# Mutating a minibinder against Speckle-type POZ protein

The target is Speckle-type POZ protein.

Target sequence: MVKCFNLIVLFLICRQNRVEINDVEPEVFKEMMCFIYTDKAPNLDKMADDLLAAADKYALERLKVMCEDALCTSLSVENAAEILILADLHSADQLKTQAVDFINYHAAEVMETAGWKSMVASHPHLVAEAYRSLASAQCPFLGPPRKRLKQS

Starting minibinder: NHMSEDEIEDERLLEIYYALSMASKGRAIYYQDLWEAYEKNSEDSKEAFKKFAKYADLHYLYLALMAEILN

Computed backbone of the complex, before any changes:
Amino acid sequence: MVKCFNLIVLFLICRQNRVEINDVEPEVFKEMMCFIYTDKAPNLDKMADDLLAAADKYALERLKVMCEDALCTSLSVENAAEILILADLHSADQLKTQAVDFINYHAAEVMETAGWKSMVASHPHLVAEAYRSLASAQCPFLGPPRKRLKQS
Amino acid sequence: NHMSEDEIEDERLLEIYYALSMASKGRAIYYQDLWEAYEKNSEDSKEAFKKFAKYADLHYLYLALMAEILN
């Protein structure tokens, strides 16, 4: 009975959006409608960022999680700051946590990117959140890390 | 097990960068707390954020230097 739930969501979207549906690009709206009718989003990977925004706006939580998973898989040094901003904007908490962890694991490389430098200027709170996550993970009682002895 | 001269130097550098990372962390946290306590967009808030960012960048730098040695 998956289709019954999706039809209820469609009714609520139509009622809610009699005036506002124009804020979503036609290709994104078509993918969202495909999900509502079929429970599948075959073009999700091509538009995961725009579809995340639509899923958040229209409270399509399963679709939102699918978009978060796709964006998490696509995390790279070059896009991590952009994805963190996107996750924060749309309250995608799991994606936000993964983006912060990725940034802090690859910090030397990420800090050299234009996306990170732009985020320092535009979103200082996200810089602070990422830093606090890094700082809380560094335990002073463990002392300096040790280089592993290599066997030859 | 004998440590090579390079391995001894690596351990010395790891100790130095760790100490610098902990000092930078303490200062970054101090200025982050000031930034959050000051009135938003005040001159004190902006100055605190600049100092926070400086010491956060140093903390990231020292961690990256340690990671390079550990790799």

All structures here, and all verdicts on whether a mutation strengthens, weakens or maintains binding, are computed rather than measured.

## Leu70 to Asn

Leu70, near the end of the binder's second helix, rests against the target's Pro145 and Lys147. What happens when it becomes Asn?

Computed binding goes down, and the variant cannot be placed reliably on the target. Polar Asn probably makes a poor partner for the proline ring and the lysine's hydrocarbon stem.

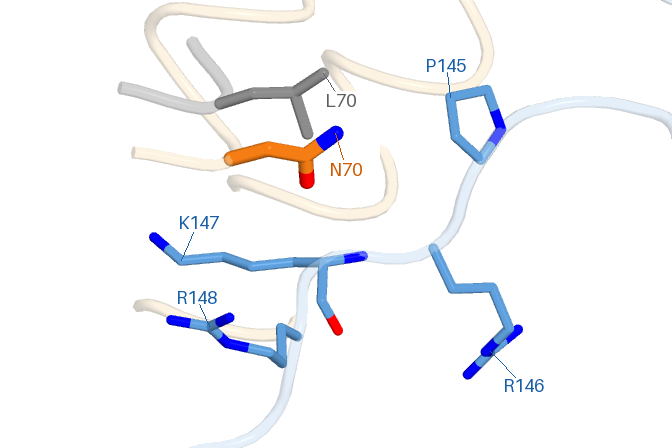
Leu70 to Asn beside target Pro145, Arg146 and Lys147, with the old side chain gray, the new one orange and target residues blue. Each close-up shows one of several predicted models, with close polar atoms joined by dashes; the text counts only contacts that most of the models share.

## Asn1 to Phe and Leu63 to Tyr

The binder's Asn1 only grazes target Leu149, while Leu63 packs against target Leu134. How do Phe at position 1 and Tyr at 63 fare?

The pair is predicted to impair binding, leaving the binder's placement uncertain. Tyr may be too bulky beside Leu134, though either mutation could be responsible.

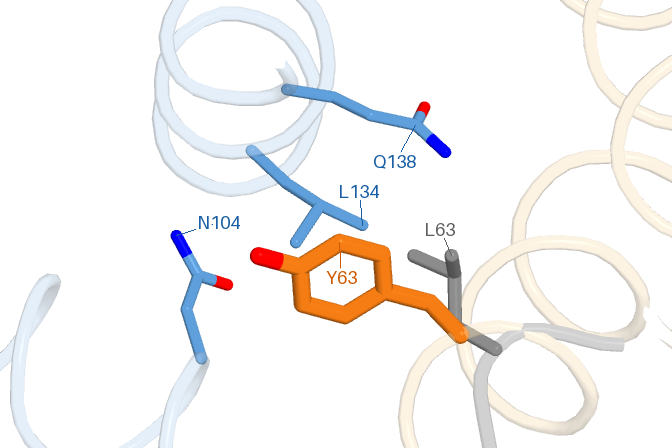
Leu63 to Tyr, with target Asn104, Leu134 and Gln138.

## Glu15 to Leu

Glu15, in the binder's first helix, just brushes target Pro144. What does Leu do here?

The predicted effect is strongly negative, and no dependable arrangement of the complex emerges. The original contact is too slight to explain such a loss.

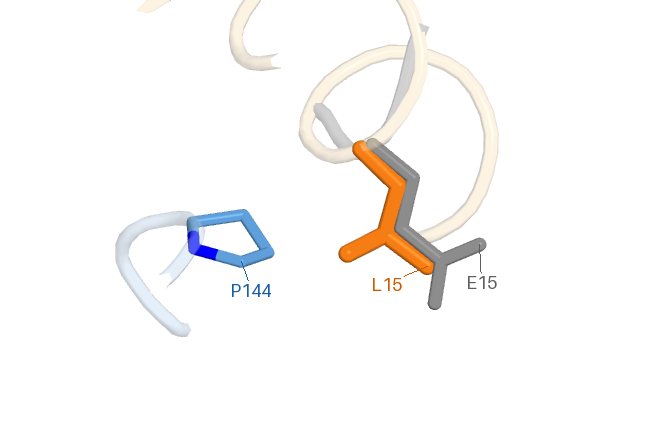
Glu15 to Leu near target Pro144, overlaid on the earlier design's pose.

## Tyr18 to Ala and Met66 to Phe

Both binder residues meet a target loop, Tyr18 at Gly143 and Pro144, and Met66 at Pro145. What follows from changing Tyr18 to Ala and Met66 to Phe?

Computed binding falls sharply, with no trustworthy model of the interface. Rigid Phe may fit against Pro145 less easily than flexible Met, but this variant cannot separate the two mutations.

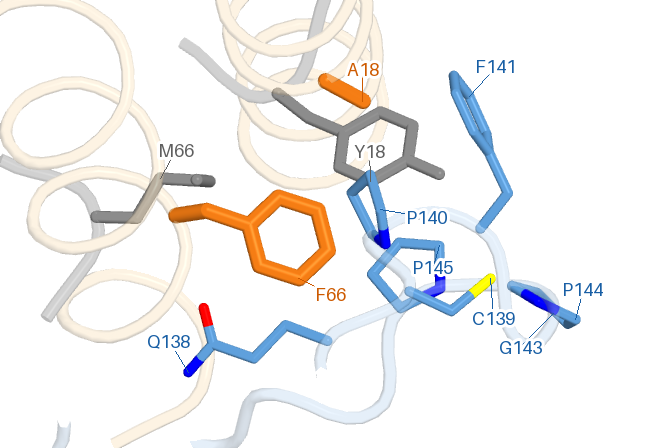
Tyr18 to Ala and Met66 to Phe, with target Gly143, Pro144 and Pro145.

## Tyr60 to Met

Tyr60, on the binder's second helix, hydrogen-bonds to target Asn104 and packs against Ala107, Met111, Tyr131 and Leu134. How does Met compare?

The variant is a poorer predicted binder, and where it sits is unclear. Met is hydrophobic, but it lacks both a broad ring and a hydrogen-bond donor, which this pocket plausibly favors.

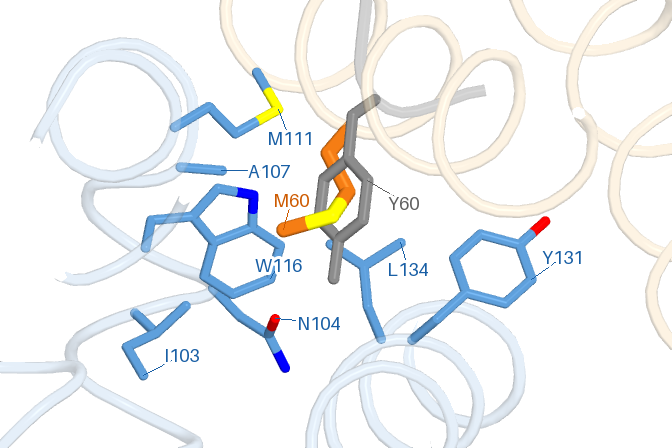
Tyr60 to Met among target Asn104, Ala107, Met111, Tyr131 and Leu134.

## Tyr18 to Phe and Phe49 to Val

The binder's Tyr18 lies against target Gly143 and Pro144, and its Phe49 against target Pro124. What if Tyr18 becomes Phe and Phe49 becomes Val?

Together they are predicted to be harmful, and the docking becomes uncertain. Phe keeps the ring at 18, so the shorter reach of Val49 is a plausible, unproven cause.

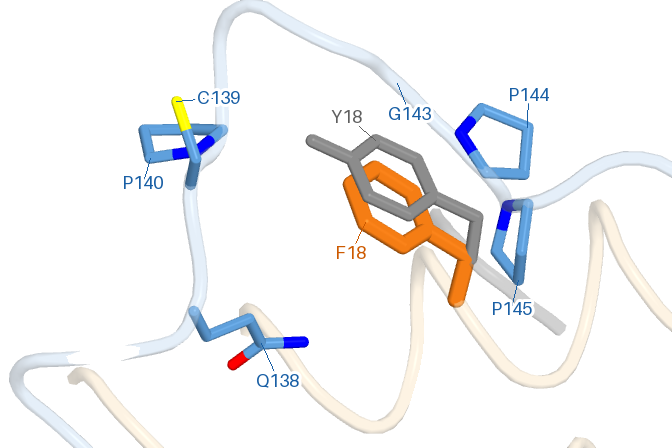
Tyr18 to Phe, with target Gly143, Pro144 and Pro145.

## Glu36 to Asp

Glu36, on the binder's first helix, forms a salt bridge with target Arg132. Does it matter if Asp supplies the charge?

Computed binding drops, and the complex is no longer modelled with confidence. Asp is one carbon shorter and may struggle to reach the arginine.

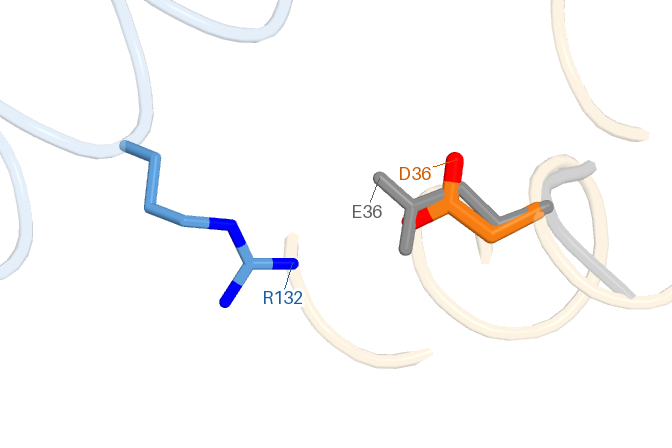
Glu36 to Asp opposite target Arg132.

## Tyr60 to Trp and Ala67 to Ser

The binder's Tyr60 occupies the pocket between target Asn104, Met111 and Tyr131, while Ala67 makes no lasting target contact. What do Trp60 and Ser67 bring?

They are predicted to improve binding, making this the best design so far. Trp60 keeps the Asn104 hydrogen bond and the earlier packing, and also reaches target Trp116, Val127 and Ala130. Binder His59 gains contact with target Leu134. Ser67 stays off the target, so fuller pocket filling by Trp is the likely explanation, although it is not tested alone.

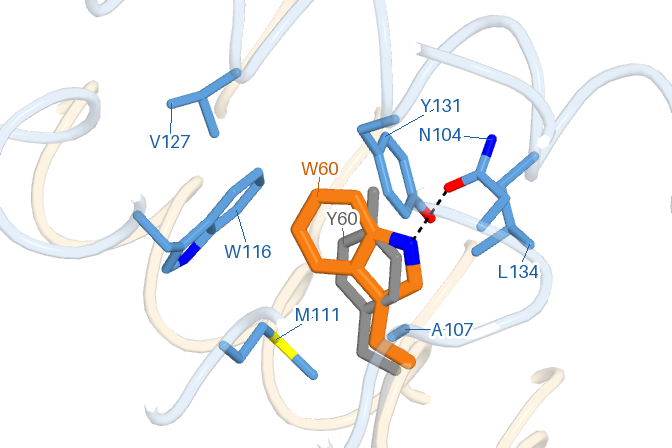
Tyr60 to Trp among target Asn104, Met111, Trp116, Val127 and Tyr131.

## Ser21 to Tyr and Phe49 to Asp

In the design carrying Trp60 and Ser67, Ser21 hydrogen-bonds to target Gln138, and Phe49 packs against target Val120 and Pro124. How does it respond to Tyr21 and Asp49?

It becomes a much poorer predicted binder, without a well-defined position on the target. Asp would bring charge to a hydrophobic patch, and Tyr might crowd Gln138. Either could account for the loss.

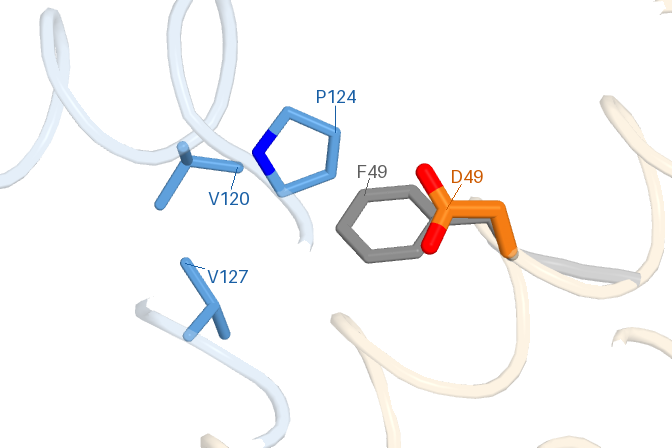
Phe49 to Asp by target Val120, Pro124 and Val127, overlaid on the earlier design's pose.

## Lys25 to His and Ala56 to Met

Binder Lys25 touches target Ala135 and hydrogen-bonds to its backbone, while binder Ala56 sits against target Tyr131. What comes of His25 with Met56?

The combination is predicted to impair binding severely, and its modelled placement is unreliable. His may fall short of that backbone, or Met may not fit beside Tyr131.

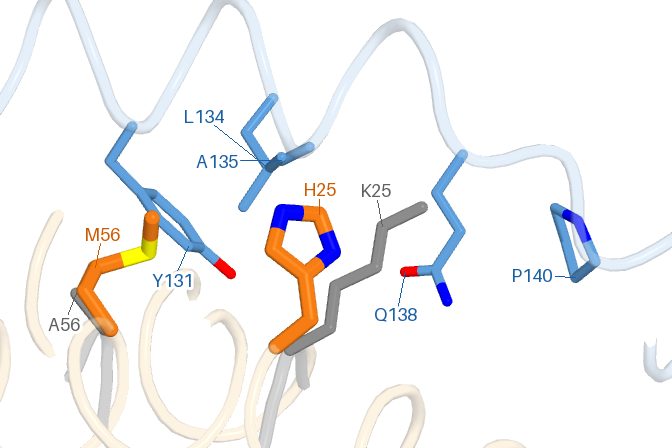
Lys25 to His and Ala56 to Met near target Tyr131 and Ala135, overlaid on the earlier design's pose.

## Glu11 to Leu

Early in the binder's first helix, Glu11 makes a salt bridge with target Arg146. What changes with Leu in its place?

The predicted effect is negative. Leu11 finds no stable partner, and binder Leu70 loses contact with target Pro145. The charge pair probably helps hold this basic target loop in place.

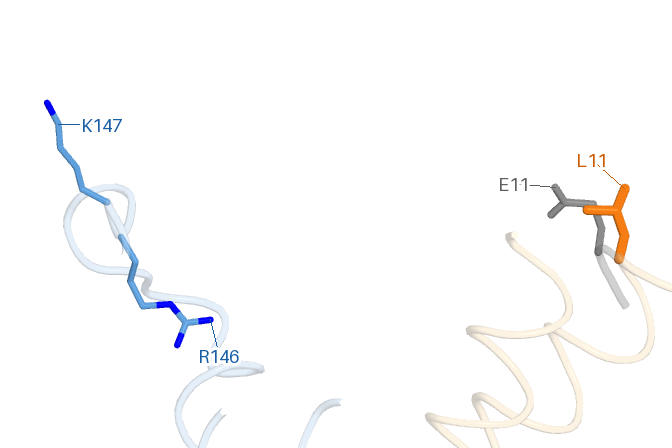
Glu11 to Leu near target Arg146 and Lys147.

## Phe49 to Leu and Ala56 to Gly

The binder's Phe49 covers target Val120 and Pro124, and its Ala56 meets target Tyr131. What is the effect of two smaller residues, Leu49 and Gly56?

Computed binding goes down steeply, and no convincing complex is found. Both mutations remove packing surface, and Gly may also loosen the helix. Their shares of the loss are unknown.

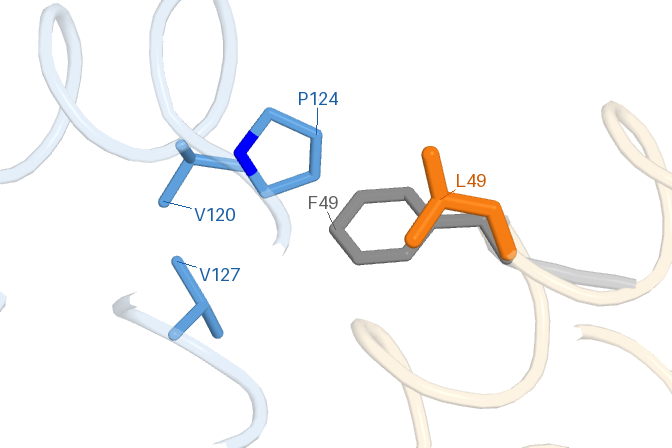
Phe49 to Leu by target Val120, Pro124 and Val127, overlaid on the earlier design's pose.

## Tyr18 to Gly

In the best design so far, Tyr18 packs against target Gly143 and Pro144 and hydrogen-bonds to the backbone of Pro140. What if Gly removes the side chain altogether?

The mutation is predicted to be harmless, with binding about unchanged, and is not carried forward. Gly18 has no persistent target contact, so the tyrosine apparently contributes little. That points toward Met66 and Phe49 in the earlier Tyr18 pairs, although those were made on the starting design.

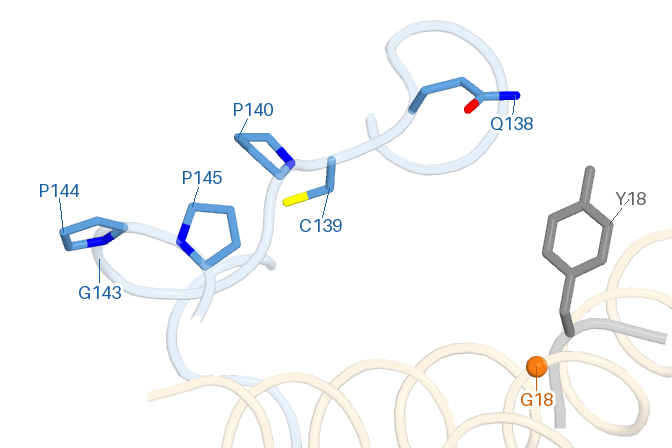
Tyr18 to Gly, with target Pro140, Gly143 and Pro144.

## Leu61 to Arg

Leu61, next to Trp60 on the binder, has no regular contact with the target. How does Arg behave there?

Computed binding goes up, and Arg61 joins the best design so far. It packs against target Met111 and forms a salt bridge with Glu112, while binder Leu70 slips off target Pro145. Its long stem and charged tip seem to suit a methionine with an acidic neighbor.

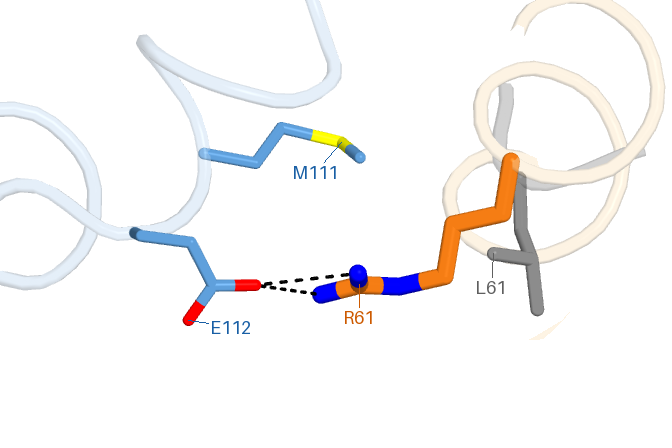
Leu61 to Arg beside target Met111 and Glu112.

## Trp35 to Tyr

Trp35, on the binder's first helix, leans on target Pro124 and Ala128. What happens with the smaller ring of Tyr?

The mutation is predicted to be helpful and is kept alongside Arg61. Tyr35 retains only the Ala128 contact, but binder Ile29 now meets target Ala135, and binder Gln32 gains packing on target Arg132 and a hydrogen bond to the Ala128 backbone. Less bulk may let the helix settle closer.

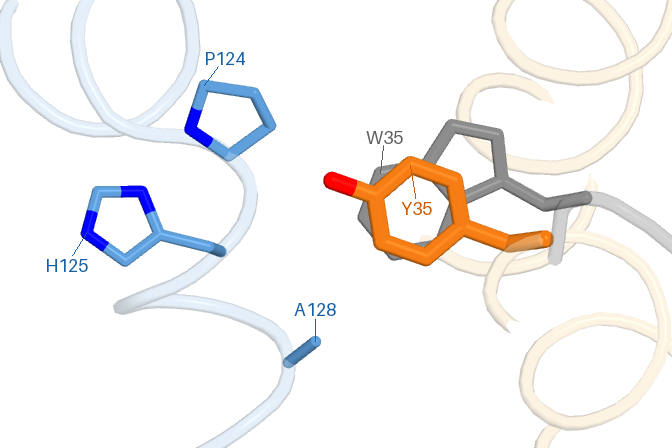
Trp35 to Tyr near target Pro124, His125 and Ala128.

## Gln32 to Val

The binder's Gln32 now hydrogen-bonds to the backbone of target Ala128 and packs against Arg132. How does nonpolar Val compare?

The variant is a better predicted binder and is retained. Val32 packs against both Ala128 and the side chain of Arg132, which may be worth more than the hydrogen bond. Elsewhere, binder Asp10 gains a salt bridge with target Lys147 and Met66 meets target Pro145, while Ile29 leaves target Ala135.

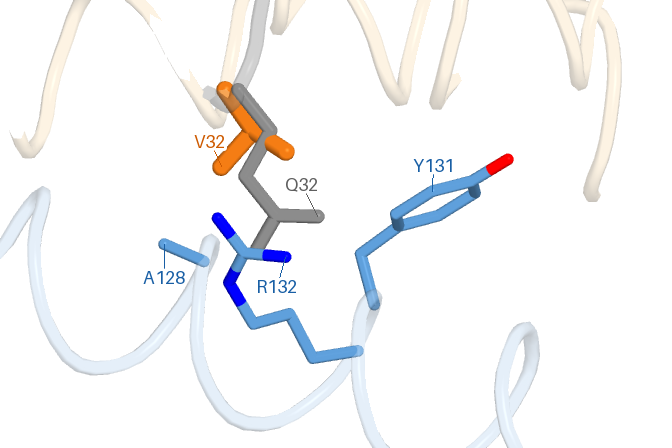
Gln32 to Val among target Ala128, Tyr131 and Arg132.

## What this target wants from a binder

The best design overall carries Val32, Tyr35, Trp60, Arg61 and Ser67. It is predicted to bind far better than the starting design, with a confidently modelled interface.

Final sequence: NHMSEDEIEDERLLEIYYALSMASKGRAIYYVDLYEAYEKNSEDSKEAFKKFAKYADLHWRYLALMSEILN

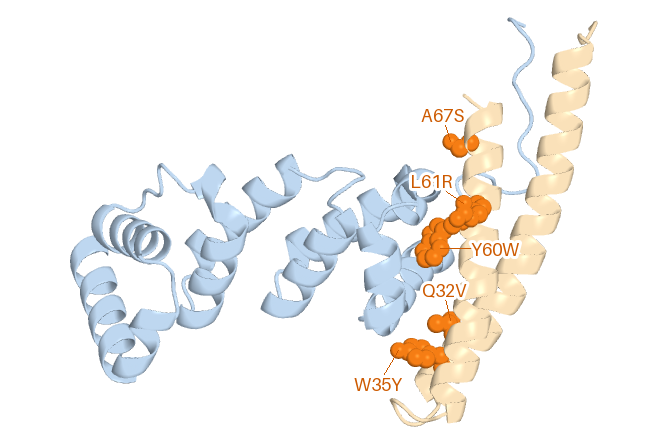
The final complex, with the target pale blue, the binder pale orange and the mutated side chains as orange spheres.

On the target's helices, the predictions favor a large aromatic at binder position 60 that fills the pocket and hydrogen-bonds to Asn104, with Arg61 reaching Glu112. They prefer compact, hydrophobic Val at 32 and Tyr over Trp at 35, although Tyr35 has no steady target contact in the final model. Binder Phe49, Phe52, Ala56 and Leu63 cover the target surface from Val120 to Leu134. Changes at 49, 56 and 63 all lower computed binding, but only ever alongside another mutation.

The modelled interface also pairs binder acids with target bases: Asp33 and Glu36 with Arg132, Glu11 with Arg146, and Asp10 with Lys147. Hydrophobic Met66 and Leu70 rest on the target's Pro145, while Tyr18 appears dispensable despite its contacts.

The predictions argue against shortening Glu36, replacing Glu11 or Glu15 with Leu, putting polar Asn at 70, or giving up the aromatic ring at 60.